# Fitting a helical minibinder to dephospho-CoA kinase

The starting design is a 66-residue minibinder with three helices, and the prediction finds no reliable way to seat it on its target. That target is dephospho-CoA kinase from Clostridia, the enzyme that completes coenzyme A synthesis.

Target sequence: MFVLGITGGIGSGKSTVAAICRTVGLPVIDADLISHELTGESSETTRLLEEVFGSKIIREDGALDRQRMSDLVFHDKRYLDKLSAIIHEQVIKTMEERLREAEKKKTKAIVLDVPIPVKRGFVDLCDQIWTVFADSEIRKNRLLKRGMSIHDIERRMRVQMSPEEYRKIAHHEICNNGTFQELEEQVHTLLKQELGIRGIPIPGLPQSSLPGDM

Starting design: MDDVEELVSMFRDFAEDNDEDSELYRALAEYARRQSRRRRRDGSPRALSRDEILRIKHLATLLVSD

This is the structural model for those sequences.
């Protein structure tokens, strides 16, 4: 099974690229949604959290009480180590389980939408990683329209991975400086190229028979 | 200055700008600082790895109110 990771900086359009892949019939695993699902209802994750932190951090509906967890870690910072270990390992376990399930179903290609490209548990699971890039001014304008202050935008961009750092882990860079249609054409071209050479059909796209003959 | 000091500065700035999650961001700043000051068993210093920095960011995303 071919595993494609998609990542990118804040305001780059990573989720739009993942949505384009979903639209052409590729299954997409959203790593952010996994984290929310594991803590948003009664689960193995919330049971482990309860064993370590006690029942006070679990709401009546079975979800993690984020405020009570925050209060606990504020008073004893050692709990952040325990919380981090549980959450990180459970997300990895769930990702691996979903990949195994997809492989059992004879899935030929799958997309991981990876907002935080850690090596263990995300990069190591992917056969390729594509980064979504946009110019800093374009990203700033998108984030301003979402209601962020320019001060917060500049600080967050300062601490993110640079475009060069994303390029170091990525096999391809998708440029999202223009229109949705221009982005969609880039994604479709790369999907045809990378899945075509592997003999993997894309339900929503015609396949090329040979690499580089487009 | 290193990536840890930038991460700590970011969380401290967020703590000042966000009343609801102020205490959480201060806790994350202190946590990041403590992780960078951890010693190996032999007492030698170690820097925070890229993965450790990204895990701290993910933890913040999980706990922050939106």
């Amino acid at each position: 099974m071919f595993v494609l990771g998609i990542t990118g900086g804040i305001g780059s359009g990573k989720s739009t690229v993942a949505a384009i892949c979903r639209t052409v019939g590729l299954p997409v695993i959203d790593a952010d949604l996994i984290s929310h699902e594991l803590t948003g209802e009664s689960s193995e994750t919330t049971r482990l959290l309860e064993e370590v932190f006690g029942s006070k951090i679990i709401r009546e509906d079975g979800a993690l009480d984020r405020q009570r967890m925050s209060d606990l870690v504020f008073h004893d910072k050692r709990y952040l180590d325990k919380l981090s270990a549980i959450i990180h390992e459970q997300v990895i376990k769930t990702m691996e389980e979903r990949l195994r399930e997809a492989e059992k179903k004879k899935t030929k290609a799958i997309v991981l939408d990876v907002p935080i490209p850690v090596k263990r548990g995300f990069v190591d699971l992917c056969d390729q990683i594509w980064t979504v890039f946009a110019d800093s001014e374009i990203r700033k304008n998108r984030l301003l329209k979402r209601g962020m202050s320019i001060h917060d935008i500049e600080r967050r961009m300062r601490v993110q991975m640079s475009p060069e750092e994303y390029r170091k882990i990525a096999h391809h860079e998708i440029c999202n400086n223009g229109t949705f249609q221009e982005l969609e054409e880039q994604v479709h071209t790369l999907l045809k190229q990378e899945l075509g050479i592997r003999g993997i059909p894309i339900p929503g796209l015609p396949q090329s028979s040979l690499p580089g003959d487009m | 200055m290193d990536d840890v000091e930038e991460l700590v500065s970011m969380f401290r700035d967020f703590a000042e700008d966000n009343d609801e999650d102020s205490e959480l961001y201060r806790a994350l700043a202190e946590y990041a600082r403590r992780q960078s000051r951890r010693r190996r068993r032999d007492g030698s210093p170690r820097a925070l790895s890229r993965d450790e920095i990204l895990r701290i960011k993910h933890l913040a995303t999980l706990l922050v109110s939106d």

All structures and effects on binding here are computed rather than measured, with each outcome reflecting how a structure prediction model judges the interface. Each mutant is built from and compared with the working design, the best so far. Residues belong to the binder unless marked as the target's.

## The binder's helices and loops

Q: The first mutant has isoleucine in place of Ser9 and arginine in place of Phe14 in helix 1, plus asparagine in place of loop residue Asp17. None of the old residues has an assignable contact. How does it fare?

A: It comes out behind in the prediction. Neither design has a dependable placement, so contacts cannot explain why.

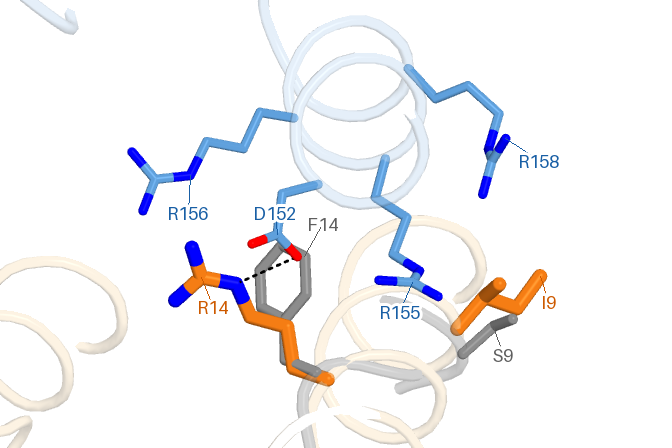
Arginine in place of Phe14 and isoleucine in place of Ser9, with old side chains gray, new ones orange, and target Asp152, Arg155, Arg156 and Arg158 blue. Throughout, dashed lines are the polar contacts of just the one model drawn; the text follows the consensus of the predictions, so the two can differ.

Q: What follows from glycine in place of Asp17, valine in place of Gln35 in helix 2, and arginine in place of Lys57 and valine in place of Leu62 in helix 3?

A: Predicted binding is about level, and the placement remains uncertain. The start stays the working design.

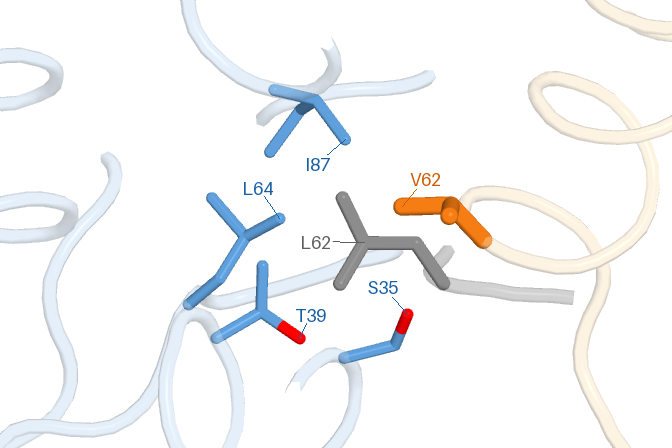
Valine in place of Leu62, with target Ser35, Thr39, Leu64 and Ile87.

Q: Each helix now takes a substitution: arginine in place of Asp13, leucine in place of Ala27 and glutamate in place of Leu54. What happens?

A: The set is predicted to diminish binding, with no trustworthy interface to suggest a cause.

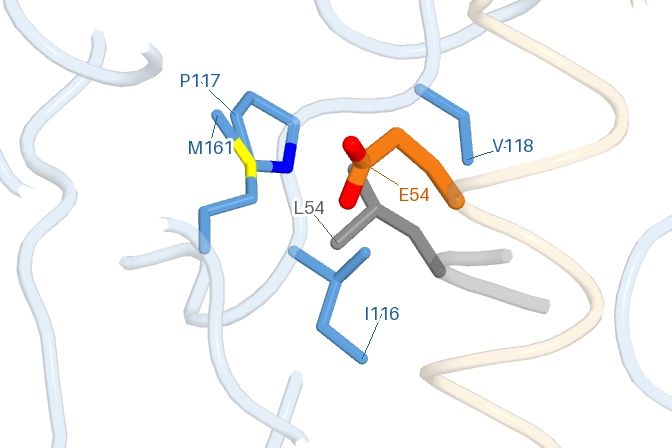
Glutamate in place of Leu54, with target Ile116, Pro117, Val118 and Met161.

Q: Helix 2 receives valine in place of Leu28, alanine in place of Tyr31 and leucine in place of Arg34, while helix 3 receives serine in place of Leu59. What is the effect?

A: This mutant falls behind in the prediction, still unseated. Trimming large hydrophobic side chains may cost packing, though no contacts confirm it.

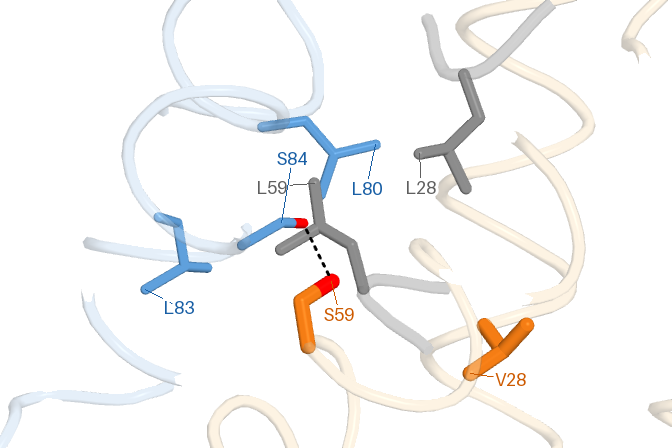
Serine in place of Leu59 and valine in place of Leu28, with target Leu80, Leu83 and Ser84.

Q: What about aspartate in place of Glu6, tyrosine in place of Glu30 and alanine in place of Leu59, one per helix, with alanine in place of Val64 in the tail?

A: Predicted binding diminishes, for reasons the uncertain placement leaves open.

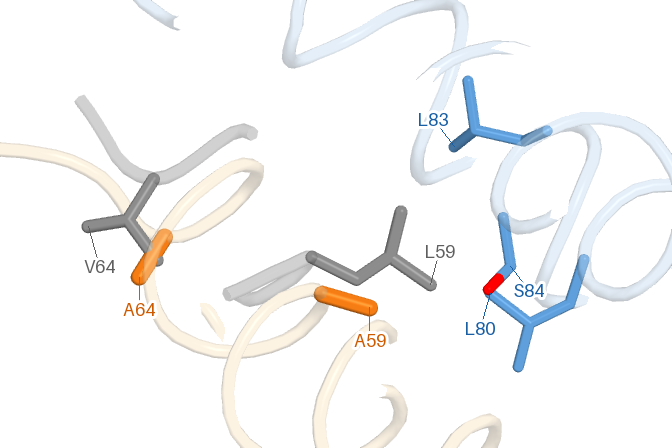
Alanine in place of both Leu59 and Val64, with target Leu80, Leu83 and Ser84.

Q: The start next takes isoleucine in place of Phe14 in helix 1, arginine in place of Glu23 and asparagine in place of Arg39 in helix 2, and tryptophan in place of His58 in helix 3. How does this compare?

A: It comes out far ahead in the prediction and becomes the working design, now with a definite placement. Trp58 nestles among target His88, Val91, Ile92, Ile116 and Val118, a mostly hydrophobic pocket that plausibly suits its broad ring. Arg23 forms a salt bridge with target Asp71, which glutamate would probably repel, and leans on target Phe74. Ile14 lies against target Arg155 and Arg158, with a backbone hydrogen bond to the former. Asn39 makes no lasting contact. No substitution can be credited alone.

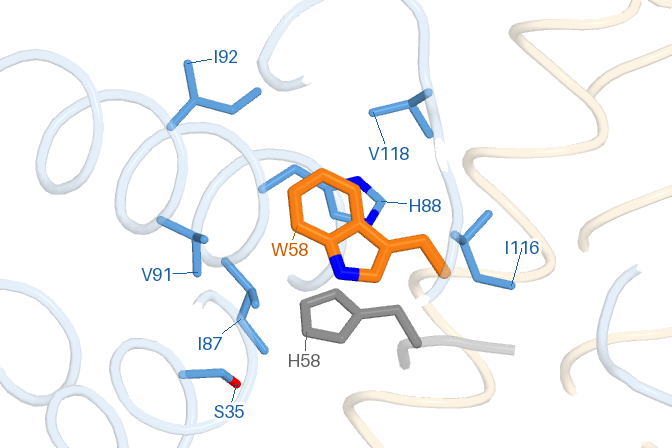
Tryptophan in place of His58, with target His88, Val91, Ile92, Ile116 and Val118.

## Helix 3 and its surroundings

Q: Arg55 rests on target Val118 and hydrogen-bonds to the backbone of target Arg120, close to that residue's positive charge. Leu62 makes a backbone hydrogen bond to target Arg66, while Lys57 and the terminal Asp66 only graze the target. What comes of tryptophan in place of Arg55, leucine in place of Lys57, tyrosine in place of Leu62 and glutamine in place of Asp66?

A: The mutant comes out behind in the prediction. Trp55 meets target His88 and Ile116, Leu57 target Val159, and Gln66 target Arg66. Tyr62 lies against target Ser35, His36 and Ile87 and hydrogen-bonds to target Thr39. However, the binder shifts, and helix 1 loses contacts with target Arg155 and Arg158, which may outweigh these gains.

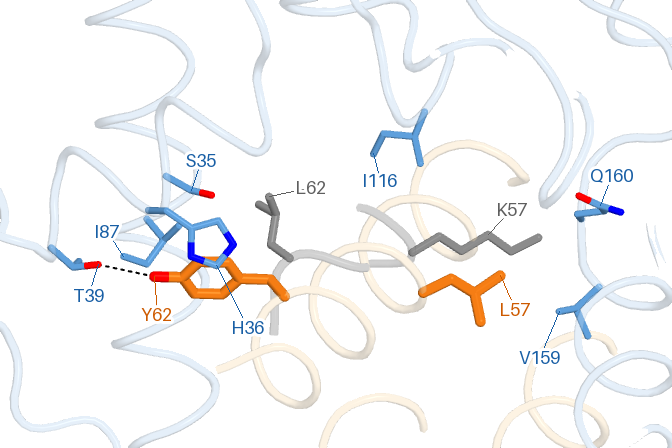
Tyrosine in place of Leu62 and leucine in place of Lys57, with target Ser35, His36, Thr39, Ile87 and Val159.

Q: Met10 in helix 1 touches target Arg158 and Val159, and Leu54 sits among target Ile116, Val118 and Met161. In helix 2, Glu20 brushes target Gln67 and Ser70, and Asp21 pairs with target Arg155, near target Asp152. What do asparagine in place of Met10, aspartate in place of Glu20, arginine in place of Asp21 and tyrosine in place of Leu54 do?

A: They are predicted to diminish binding greatly, and the placement becomes unreliable. Charge reversal at position 21 probably breaks the salt bridge, and tyrosine may fit leucine's site poorly.

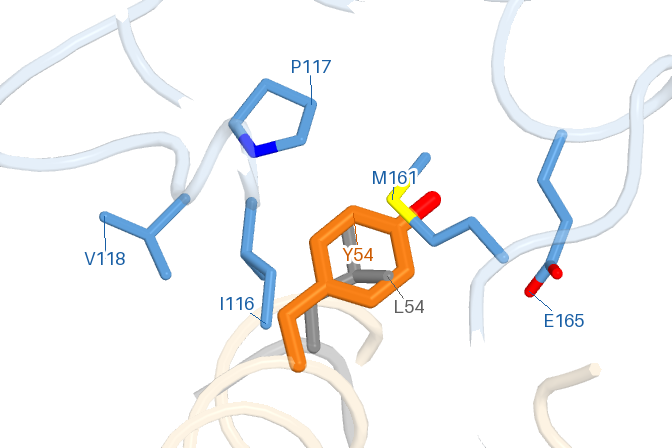
Tyrosine in place of Leu54, with target Ile116, Val118, Met161 and Glu165.

Q: From those same contacts, what happens with leucine in place of Met10, tyrosine in place of Asp21, histidine in place of Leu54, and alanine in place of Leu62, the neighbour of target Arg66?

A: The prediction puts this mutant far behind, with no settled position. Like the previous one, it gives up Met10, the charge of Asp21 and the aliphatic Leu54, so any of these losses could matter.

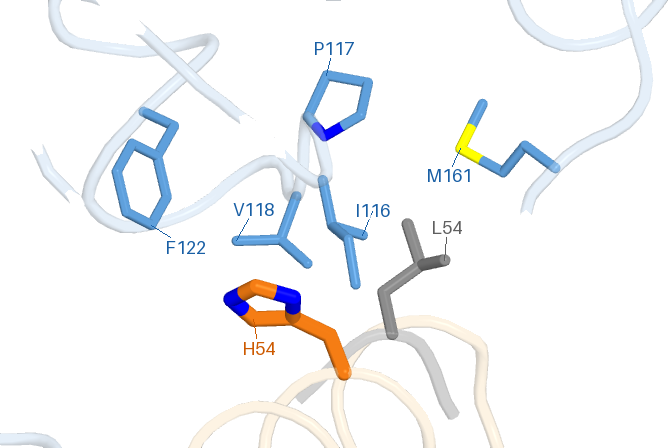
Histidine in place of Leu54, with target Ile116, Val118, Phe122 and Met161.

Q: Arg34 forms a salt bridge with target Asp81, Leu62 bonds through its backbone to target Arg66, and Leu63 touches target Met69. How do glutamate in place of both Arg34 and Leu62, and tyrosine in place of Leu63, fare?

A: They come out behind in the prediction. Glu34 loses the bridge and only skims target Lys77. Glu62 pairs with target Arg66 but approaches target Asp32, Tyr63 meets target Leu83, and Trp58 loses touch with target Ile92. The new negative charges may be poorly matched to these acidic regions.

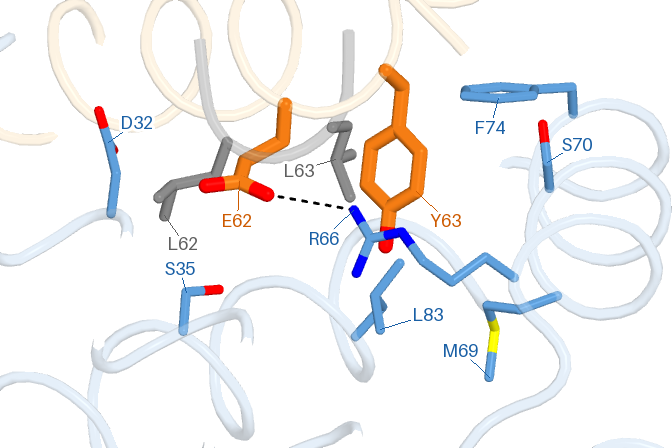
Tyrosine in place of Leu63 and glutamate in place of Leu62, with target Asp32, Arg66, Met69 and Leu83.

Q: Ile14 contacts target Arg155 and Arg158, Arg55 target Val118 and Arg120, and Leu63 target Met69, while loop residue Glu16 has no steady partner. What results from leucine in place of Ile14, valine in place of Glu16, lysine in place of Arg55 and phenylalanine in place of Leu63?

A: Predicted binding diminishes sharply, and no dependable interface remains. Most of these substitutions preserve chemical character, so shape may matter, but the cause is unresolved.

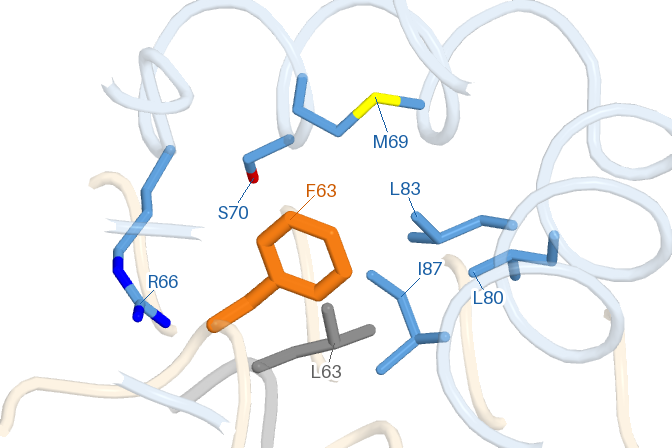
Phenylalanine in place of Leu63, with target Arg66, Met69, Leu80 and Leu83.

## Contacts across the helical bundle

Q: Glu20 only brushes target Gln67 and Ser70, Tyr31 rests against target Leu80 and Asp81, and Arg55 still sits by target Val118 and Arg120. What of leucine in place of Glu20, histidine in place of Tyr31 and glutamine in place of Arg55?

A: Together they are predicted to boost binding, and all enter the working design. Leu20 settles against target Gln67 and Ser70. His31 keeps tyrosine's contacts and hydrogen-bonds to target Asp81, although Gln35 loses its own bond there. Gln55 retains arginine's packing and hydrogen bond and adds a backbone bond to target His88. Closer packing and relief of repulsion near target Arg120 are plausible contributors.

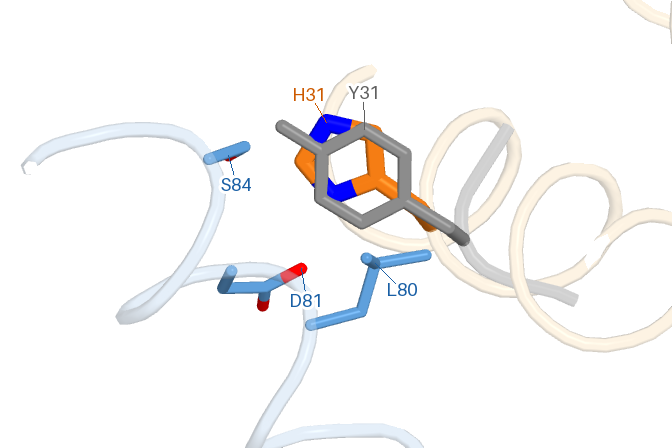
Histidine in place of Tyr31, with target Leu80, Asp81 and Ser84.

Q: Met10 still lies against target Arg158 and Val159. Glu16 now grazes target His151, and Leu62 and tail residue Ser65 make light contacts that include target Arg66. What follows from glutamate in place of Met10, asparagine in place of Leu62, and threonine in place of both Glu16 and Ser65?

A: The mutant lands far behind in the prediction and cannot be reliably placed. Met10 has the firmest contacts of those replaced, making its loss a reasonable suspect.

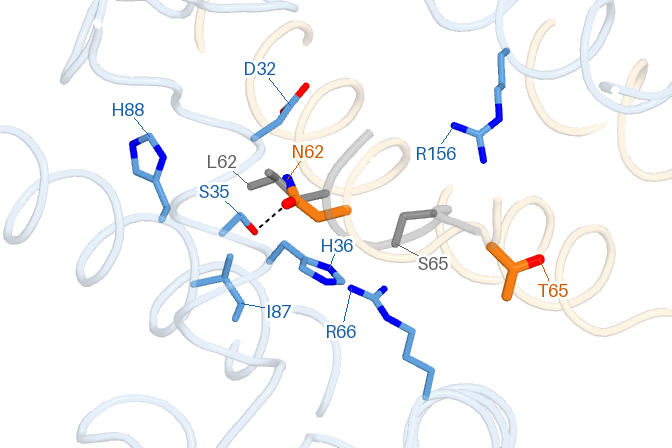
Asparagine in place of Leu62 and threonine in place of Ser65, with target Ser35, His36, Arg66 and Arg156.

Q: Asp13 pairs with target Arg158, Ile14 and helix 2's Ser22 hydrogen-bond to target Arg155, and helix 3's Asp51 bonds to the backbone of target Lys119. What is the effect of serine in place of Asp13, leucine in place of Ile14, glycine in place of Ser22 and alanine in place of Asp51?

A: Binding is predicted to diminish greatly, leaving the placement uncertain. Stripping several polar anchors at once is a likely cause, and leucine at position 14 may also contribute.

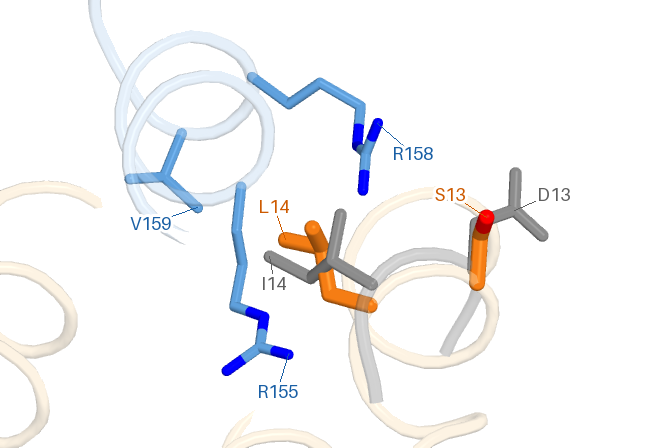
Leucine in place of Ile14 and serine in place of Asp13, with target Arg155, Arg158 and Val159.

Q: Leu24 in helix 2 touches target Met69, Lys57 target Val159, and Leu59 target Ser84, while loop residue Ser44 has no stable contact. What happens with phenylalanine in place of both Leu24 and Leu59, and arginine in place of both Ser44 and Lys57?

A: This mutant comes out ahead in the prediction and becomes the working design. Phe24 covers target Met69 and Ser70, and Phe59 spans target Leu80, Leu83, Ser84 and His88. Arg57 hydrogen-bonds to the backbone of target Arg158 and Val159 and rests on target Met161, while Arg44 finds no steady partner. The larger rings probably fill more space, and arginine offers more hydrogen-bond donors. Arg57 also appears in the early mutant that comes out level, so any benefit may depend on its surroundings.

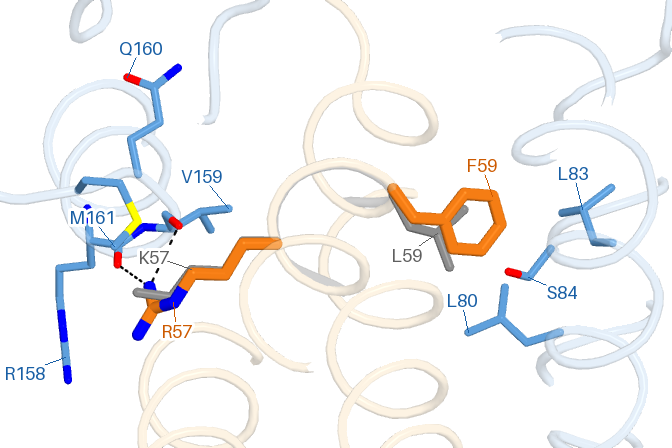
Phenylalanine in place of Leu59 and arginine in place of Lys57, with target Leu80, Leu83, Ser84, Arg158, Val159 and Met161.

## The whole interface

This last working design is the best overall, far ahead of the start in the prediction and confidently placed. It carries Ile14, Leu20, Arg23, Phe24, His31, Asn39, Arg44, Gln55, Arg57, Trp58 and Phe59. These arrive in groups, so their individual roles are inferred.

Final design: MDDVEELVSMFRDIAEDNDLDSRFYRALAEHARRQSRRNRRDGRPRALSRDEILQIRWFATLLVSD

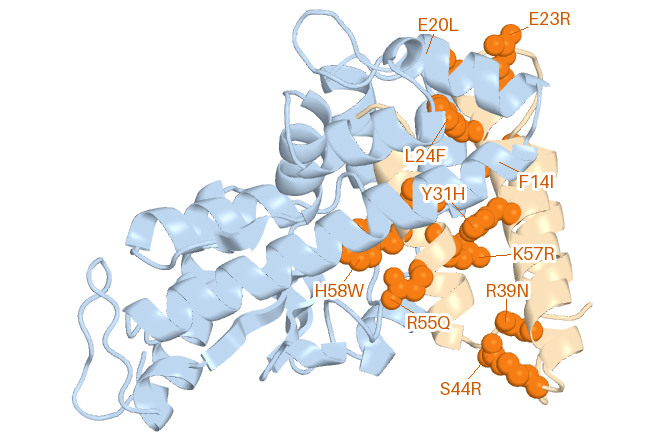
The final complex, with the target pale blue, the binder pale orange, and side chains that differ from the start as orange spheres.

The predictions favor a hydrophobic centre on helix 3: tryptophan at 58 in the pocket around target Val91, Ile92 and Ile116, leucine at 54 by target Val118 and Met161, and phenylalanine at 59 against target Leu80 and Leu83. Beside these, neutral glutamine at 55 and arginine at 57 supply hydrogen bonds to the target's backbone. Helix 2 extends the packing through Leu20, Phe24 and His31.

Around that centre, they favor complementary charges. Asp13, Asp19 and Asp21 face the patch formed by target Arg155 and Arg158, with Met10 and Ile14 packed alongside, while Arg23 meets target Asp71, Arg34 and Arg38 meet target Asp81, and Arg50 meets target Glu165. They disfavor combinations that remove or reverse the charges at 13, 21 or 34, replace Met10, Ile14 or Leu54 even conservatively where tried, or gain local contacts at the expense of helix 1.